Designing a minibinder for migration and invasion enhancer 1

The target was migration and invasion enhancer 1 from Cyclorrhapha, possibly a single domain of it. Its site combined an arginine-bearing loop with a largely nonpolar patch formed by helix and loop residues.

Target sequence: MVKVEVEYCGTCNFSGQCQLLRQFLLASNPDLEVSCRQGRRGSFEVAIDGQLVHSKLSSLAFPQHASVLDQVQRAQRGESVNTVREEPIKDCILM

Starting binder, 65 residues: SDEEENEAIEAIIDALFKIIKAKFKIIQYIRENASGEEAANAIKSLKSEIRSLYALIQYLDSLKS

Modelled complex:
Amino acid sequence: MVKVEVEYCGTCNFSGQCQLLRQFLLASNPDLEVSCRQGRRGSFEVAIDGQLVHSKLSSLAFPQHASVLDQVQRAQRGESVNTVREEPIKDCILM
Amino acid sequence: SDEEENEAIEAIIDALFKIIKAKFKIIQYIRENASGEEAANAIKSLKSEIRSLYALIQYLDSLKS
């Protein structure tokens, strides 16, 4: 079973972003384990089976949901996961 | 007291987030209004500064009791 873990900034109100990603992933793959955990300020860090695939602290952007799903599907096939594609920096208010 | 020190640290962190917010707005402005090598280099520099500010915030957060 593939596990997706998200560390997010609670004080930034990123819990909603985590729930949107969670809902998107579960819609395609109801058996996924997807967890959202409050952590570092400014964070939105996505790991698949313990491998970091996205860091907002580094990329300064949210991940593309479809790209996260692609990496989940790679992990489900027993393949290595890669860094996901980012959303463009259009929403400065969601920093 | 620990409460006074934590409040000062939090005030600094809040100010650093305002700077980060402003730098994101500048990046957006450059992307909408400029192009070319100079614009790309300015965006790269602003991103590096934001990453450094996040690192400083994480360190300051670790000092709170």

All structures and binding outcomes here were predictions drawn from modeled interfaces, not measurements.

The binder engaged the site with two helices. Its E10 and D61 formed salt bridges with target R41, while its I13, F17 and I57 packed against that same arginine. Binder F24, K47, I50 and Y54 gathered around target L60. Each trial modified the best design so far, called the reference, and every substitution was in the binder.

1. F24→V + K64→D was predicted to impair binding severely, and the starting design remained the reference. On helix 1, F24 had packed against target L60, I89, C92 and M95, a patch that valine may be too short to cover. Replacing loop residue K64 should in principle have relieved repulsion from target R41. The variant could not be placed reliably, so its new contacts were unknown.

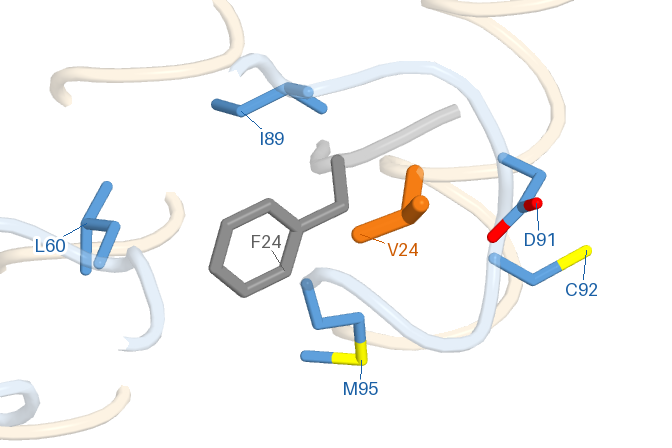
F24→V beside target L60, I89, C92 and M95, with the old side chain gray, the new one orange and target residues blue. The close-ups each come from a single predicted structure, whose polar contacts are dashed; the text follows the consensus of the predictions, so the two can differ.

2. K44→R + K47→Q + Q58→D + Y59→R, all on helix 2, was predicted to improve binding and became the reference. Q47 kept the lysine's packing against target L60. D58 still lay against target R40 but lacked the glutamine's hydrogen bond to the backbone of target R41. Positions 44 and 59 made no lasting contact before or after. An acid beside an arginine may have helped, but no single substitution could be credited.

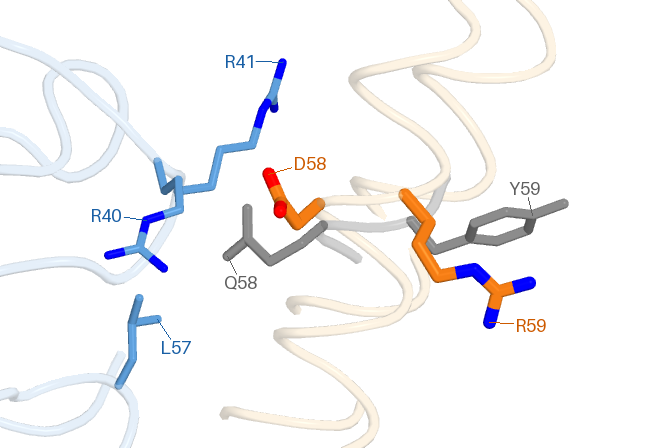
Q58→D + Y59→R with target R40, R41 and L57.

3. F24→Q + D58→Q was predicted to be highly damaging and was dropped. F24 had rested on target L60 and M95, and D58 on target R40; the variant had no dependable binding mode. Since Q58 had been accommodated in the starting design, the likelier cause was a polar amide replacing the ring on a nonpolar surface.

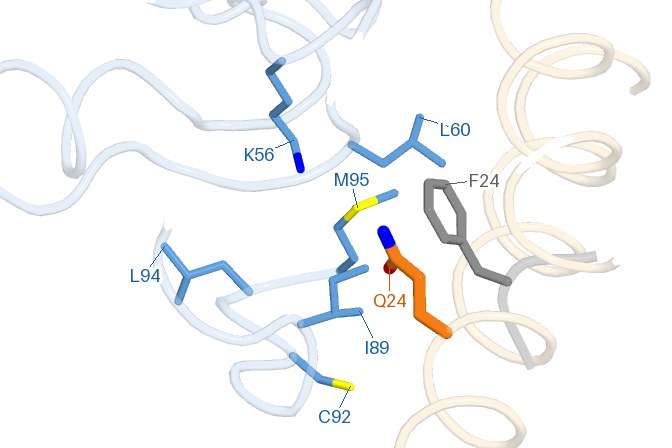
F24→Q with target L60, I89, L94 and M95.

4. K21→I + R51→Y + I57→Y + K64→W was predicted to impair binding greatly, leaving the reference unchanged. K21 on helix 1 had touched target M95. On helix 2, R51 had hydrogen-bonded to the backbone of target S58, and I57 had packed against target R41, close to which binder K64 also sat. Losing that bond or crowding the arginine with aromatic rings could explain the result, but the new complex was too uncertain to tell.

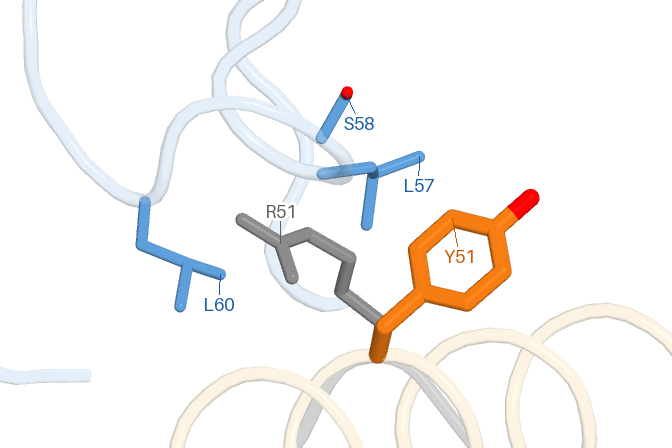
R51→Y laid onto the earlier design's pose, with target L57, S58 and L60.

5. R31→W + D61→Y was predicted to be very damaging and was discarded. R31 on helix 1 had no persistent partner in this reference, whereas D61 on helix 2 had both packed against target R41 and formed a salt bridge with it. Tyrosine cannot supply that charge, which made position 61 the stronger suspect, although no trustworthy arrangement emerged to check this.

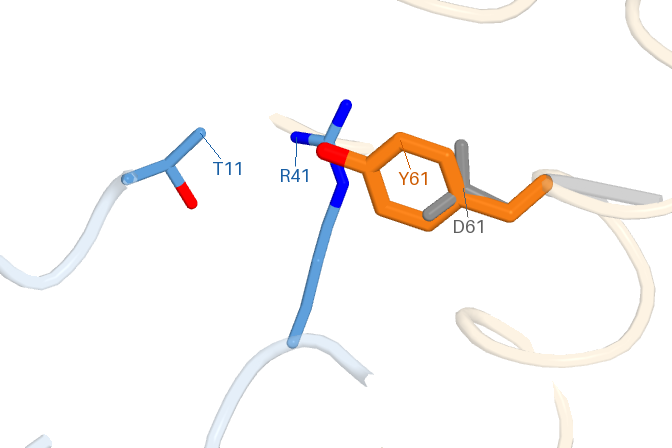
D61→Y superimposed on the earlier design's pose, with target T11 and R41.

6. D14→Q + I26→R was predicted to be advantageous, and both were carried forward. Neither helix 1 position had been in steady contact. Afterwards Q14 just grazed target R41, and R26 remained off the interface. Arginine generally suits solvent exposure better than isoleucine, but the contacts did not explain the gain.

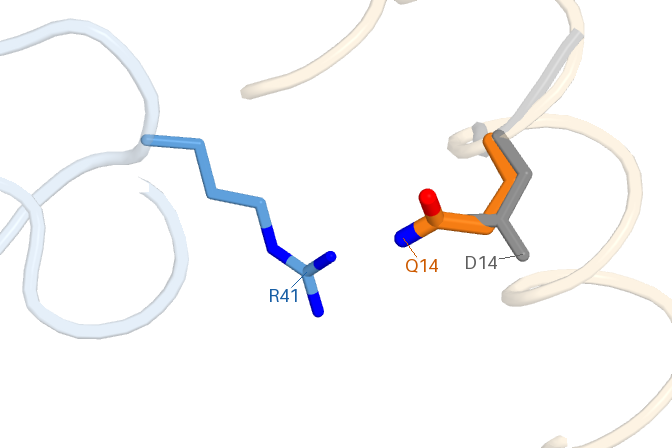
D14→Q with target R41.

7. F17→M + A34→L was predicted to improve binding, giving a new reference. On helix 1, F17 had packed against target C12 and R41, whereas M17 lightly brushed target C12, R41, G42 and M95. Loop position 34 had no regular partner with either side chain. Flexible methionine may have fitted this surface more easily than a rigid ring, though its effect was not isolated.

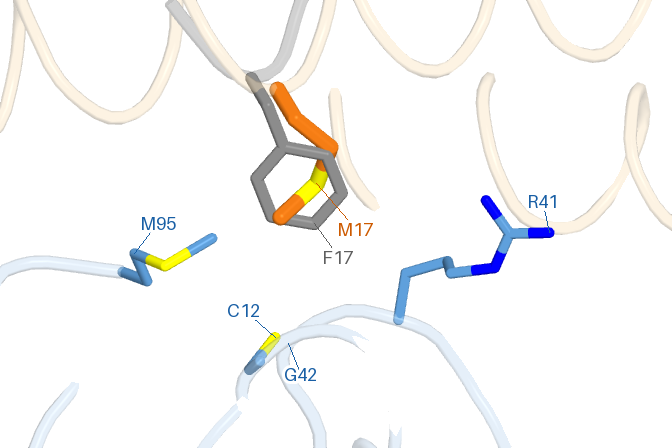
F17→M with target C12, R41, G42 and M95.

8. With Q47→Y + R51→T, binding was predicted to be badly impaired, so the reference stood. Both original residues had lain against target L60, and R51 had also packed against target S58 and hydrogen-bonded to its backbone. The variant's placement was unreliable. Short, branched threonine probably could not match arginine's reach, and tyrosine may have added unwelcome bulk.

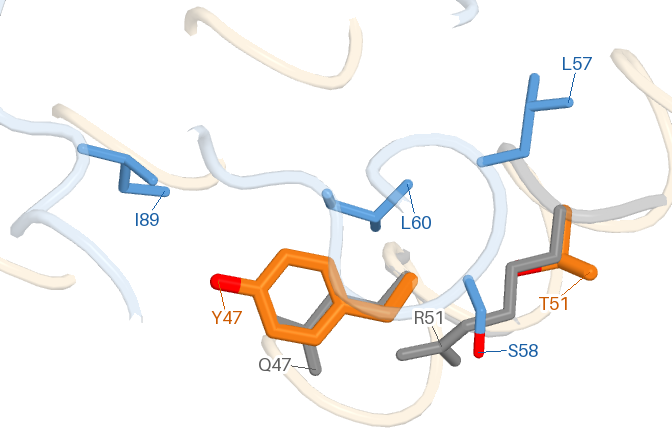
Q47→Y + R51→T laid onto the earlier design's pose, with target L57, S58, L60 and I89.

9. E10→D + I57→V was predicted to be strongly damaging and was not kept. Each substitution removed just one carbon. V57 still packed against target R41, but D10 on helix 1 lost the salt bridge to it, suggesting that the acid needed glutamate's length. Elsewhere, a hydrogen bond that the reference made from binder Y54 to target K56 also disappeared.

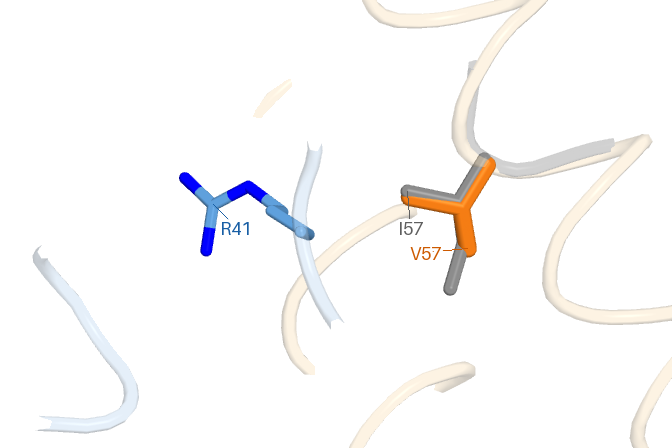
I57→V with target R41.

10. R44→K + Q47→K + D58→Q + R59→Y was predicted to leave binding about the same, and the reference was retained. K47 and Q58 maintained the packing against target L60 and R40, respectively, positions 44 and 59 stayed out of steady contact, and binder M17 settled against target M95. This exactly reversed trial 2, so that earlier advantage may have depended on the surrounding sequence.

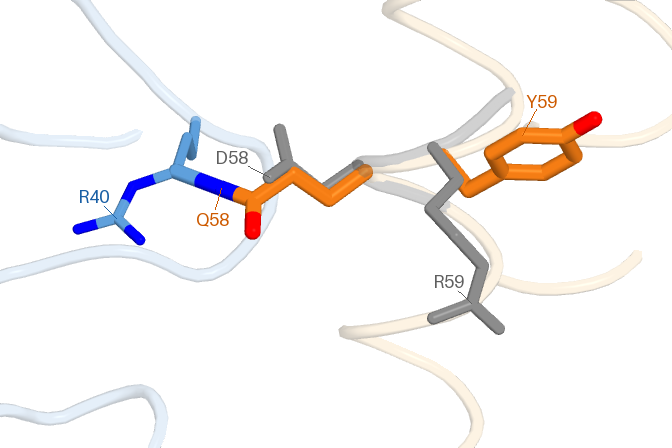
D58→Q + R59→Y with target R40.

11. E10→V + Y54→M + I57→L + D58→N was predicted to impair binding sharply and was rejected. Y54 on helix 2 had spanned target G42, L57 and L60 while hydrogen-bonding to target K56, and methionine has neither its ring nor its hydroxyl. Valine removed an acid paired with target R41, while positions 57 and 58 had packed against target R41 and R40. Without a credible model of the complex, these effects could not be separated.

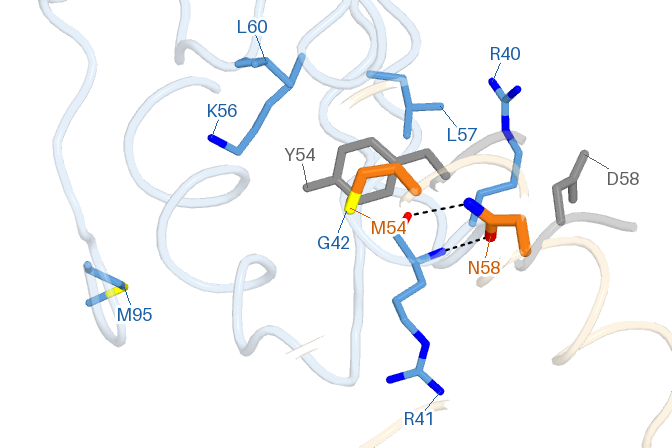
Y54→M + D58→N with target R40, G42, K56, L57 and L60.

12. F24→Q + Y54→N + D58→Q + D61→E was predicted to be severely damaging and went no further. Smaller amides replaced both rings around target L60, including F24, which also reached target L94 and M95. That loss of nonpolar surface was a plausible cause, although the new contacts could not be established. D58→Q, beside target R40, had been tolerated in trial 10, and E61 kept the charge used to pair with target R41 but altered its reach.

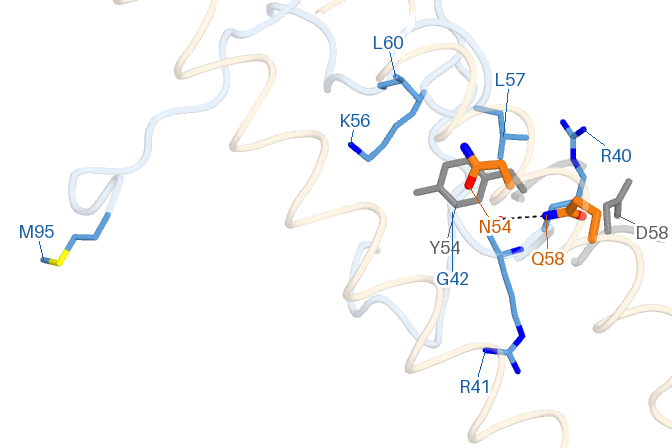
Y54→N + D58→Q with target R40, G42, K56, L57 and L60.

13. For E10→Y + K21→Y + R51→D + Y54→S, the prediction was greatly impaired binding, and the reference held. K21 had only skimmed target L94, but E10, R51 and Y54 had made polar bonds to target R41, S58 and K56, respectively. No convincing placement was found, perhaps because the variant gave up an acid, a long hydrogen-bond donor and a central ring together.

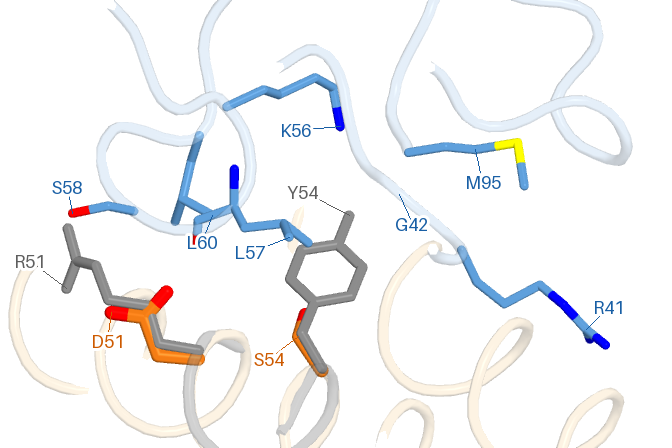
R51→D + Y54→S overlaid on the earlier design's pose, with target G42, K56, L57, S58 and L60.

14. Q47→V + D61→Y was predicted to be highly damaging and was set aside. Q47 had leaned on target L60 and D61 had paired with target R41, while the variant's geometry remained unresolved. The D61→Y shared with trial 5 pointed to the missing salt bridge or the added bulk, although valine's weak preference for helices may have contributed.

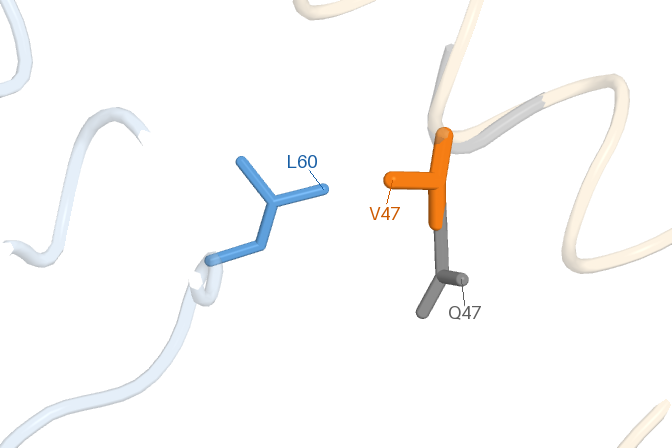
Q47→V laid onto the earlier design's pose, with target L60.

15. Q14→K + R44→E was predicted to be tolerated, with no gain to displace the reference. K14 lost the glutamine's faint contact with target R41, and position 44 stayed off the interface despite its charge reversal. Neither position appeared to contribute much directly.

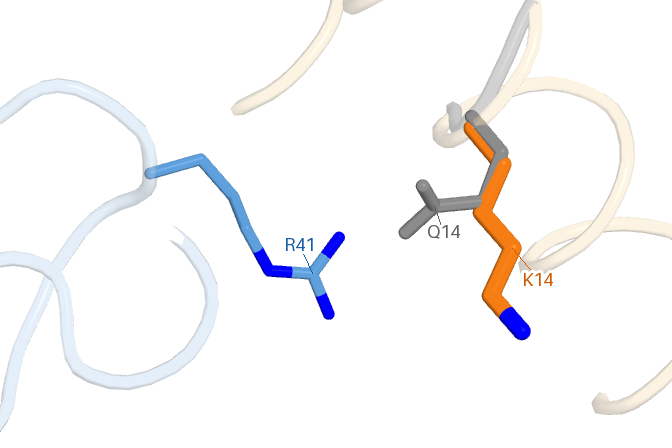
Q14→K with target R41.

16. D2→V + D58→Q was predicted to make little difference to binding and was not adopted. Position 2, at the start of helix 1, had no stable contact in either form. Q58 packed against target R40 as the aspartate had, again suggesting that a negative charge was optional there.

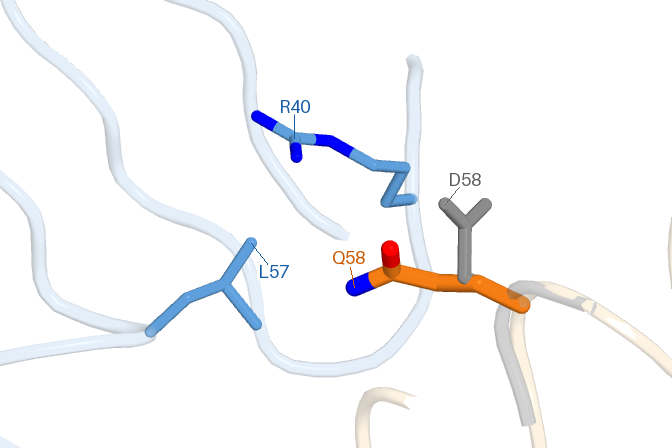
D58→Q with target R40 and L57.

17. F24→Y + K25→I was predicted to impair binding heavily, so neither was kept. Y24 still packed against target L60 and L94 but lost target M95. It gained a hydrogen bond to target K56, while binder Y54 lost its own. Next along helix 1, I25 gave up the lysine's contact with target L94. The added hydroxyl may have disturbed the nonpolar packing, but either substitution could have been responsible.

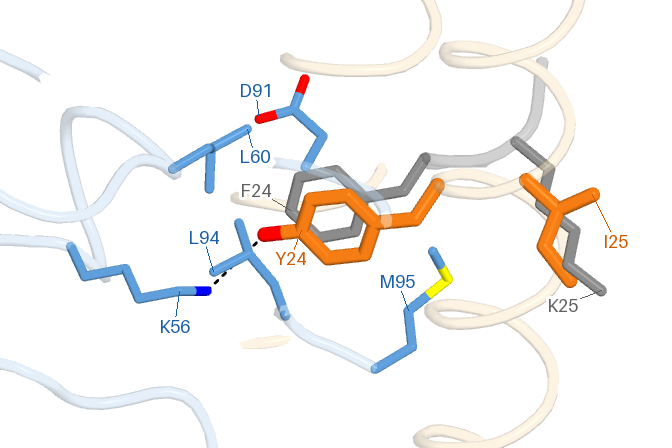
F24→Y + K25→I with target K56, L60, L94 and M95.

18. R31→L + D58→E was predicted to be roughly neutral, and the reference stayed. L31 preserved the packing against target I89 that R31 made in this reference. The longer E58 kept its contact with target R40 and added a salt bridge, with no net benefit for the pair. The bond from binder Y54 to target K56 vanished here too, so its loss alone was unlikely to explain trials 9 and 17.

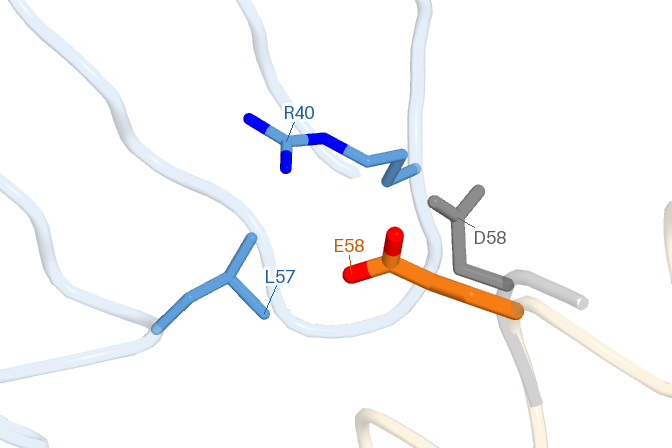
D58→E with target R40 and L57.

The best design overall came from trial 7 and carried D14→Q + F17→M + I26→R + A34→L + K44→R + K47→Q + Q58→D + Y59→R. It was predicted to bind far better than the start, and its interface was modeled with confidence.

Final sequence: SDEEENEAIEAIIQALMKIIKAKFKRIQYIRENLSGEEAANAIRSLQSEIRSLYALIDRLDSLKS

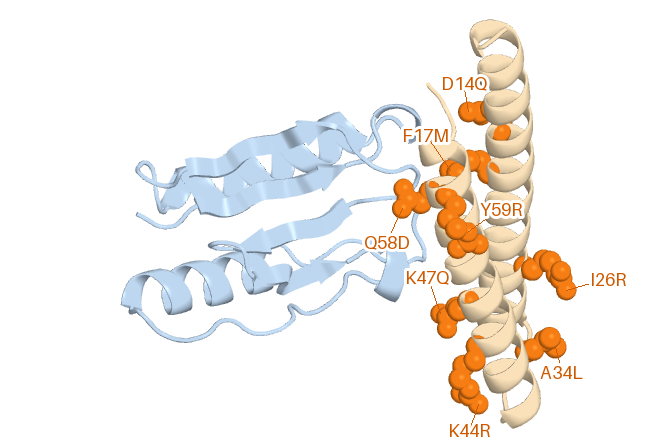
The whole final complex, with the target pale blue, the binder pale orange and side chains that differ from the start as orange spheres.

The predictions favored a binder that held two parts of this target. Around target R41, they favored glutamate at binder position 10 and aspartate at 61, with I13 and I57 packing against the arginine. Around target L60, they favored phenylalanine at binder position 24, reaching target L94 and M95, and tyrosine at 54, covering target G42 and L57. Binder R51 supplied a long hydrogen-bond donor to the backbone of target S58, and binder K25, R31, Q47 and I50 added packing. Because substitutions always came in groups, these individual preferences were inferences.

The predicted gains came from the edges of this core and beyond, including the pair that put methionine at binder position 17. Position 58 accepted aspartate, glutamate or glutamine, 47 accepted lysine or glutamine, and 44 took either charge. The changes to avoid were those found in variants with large predicted losses: shortening or removing the acid at 10, placing tyrosine at 61, making 24 smaller or more polar, and replacing R51 or Y54.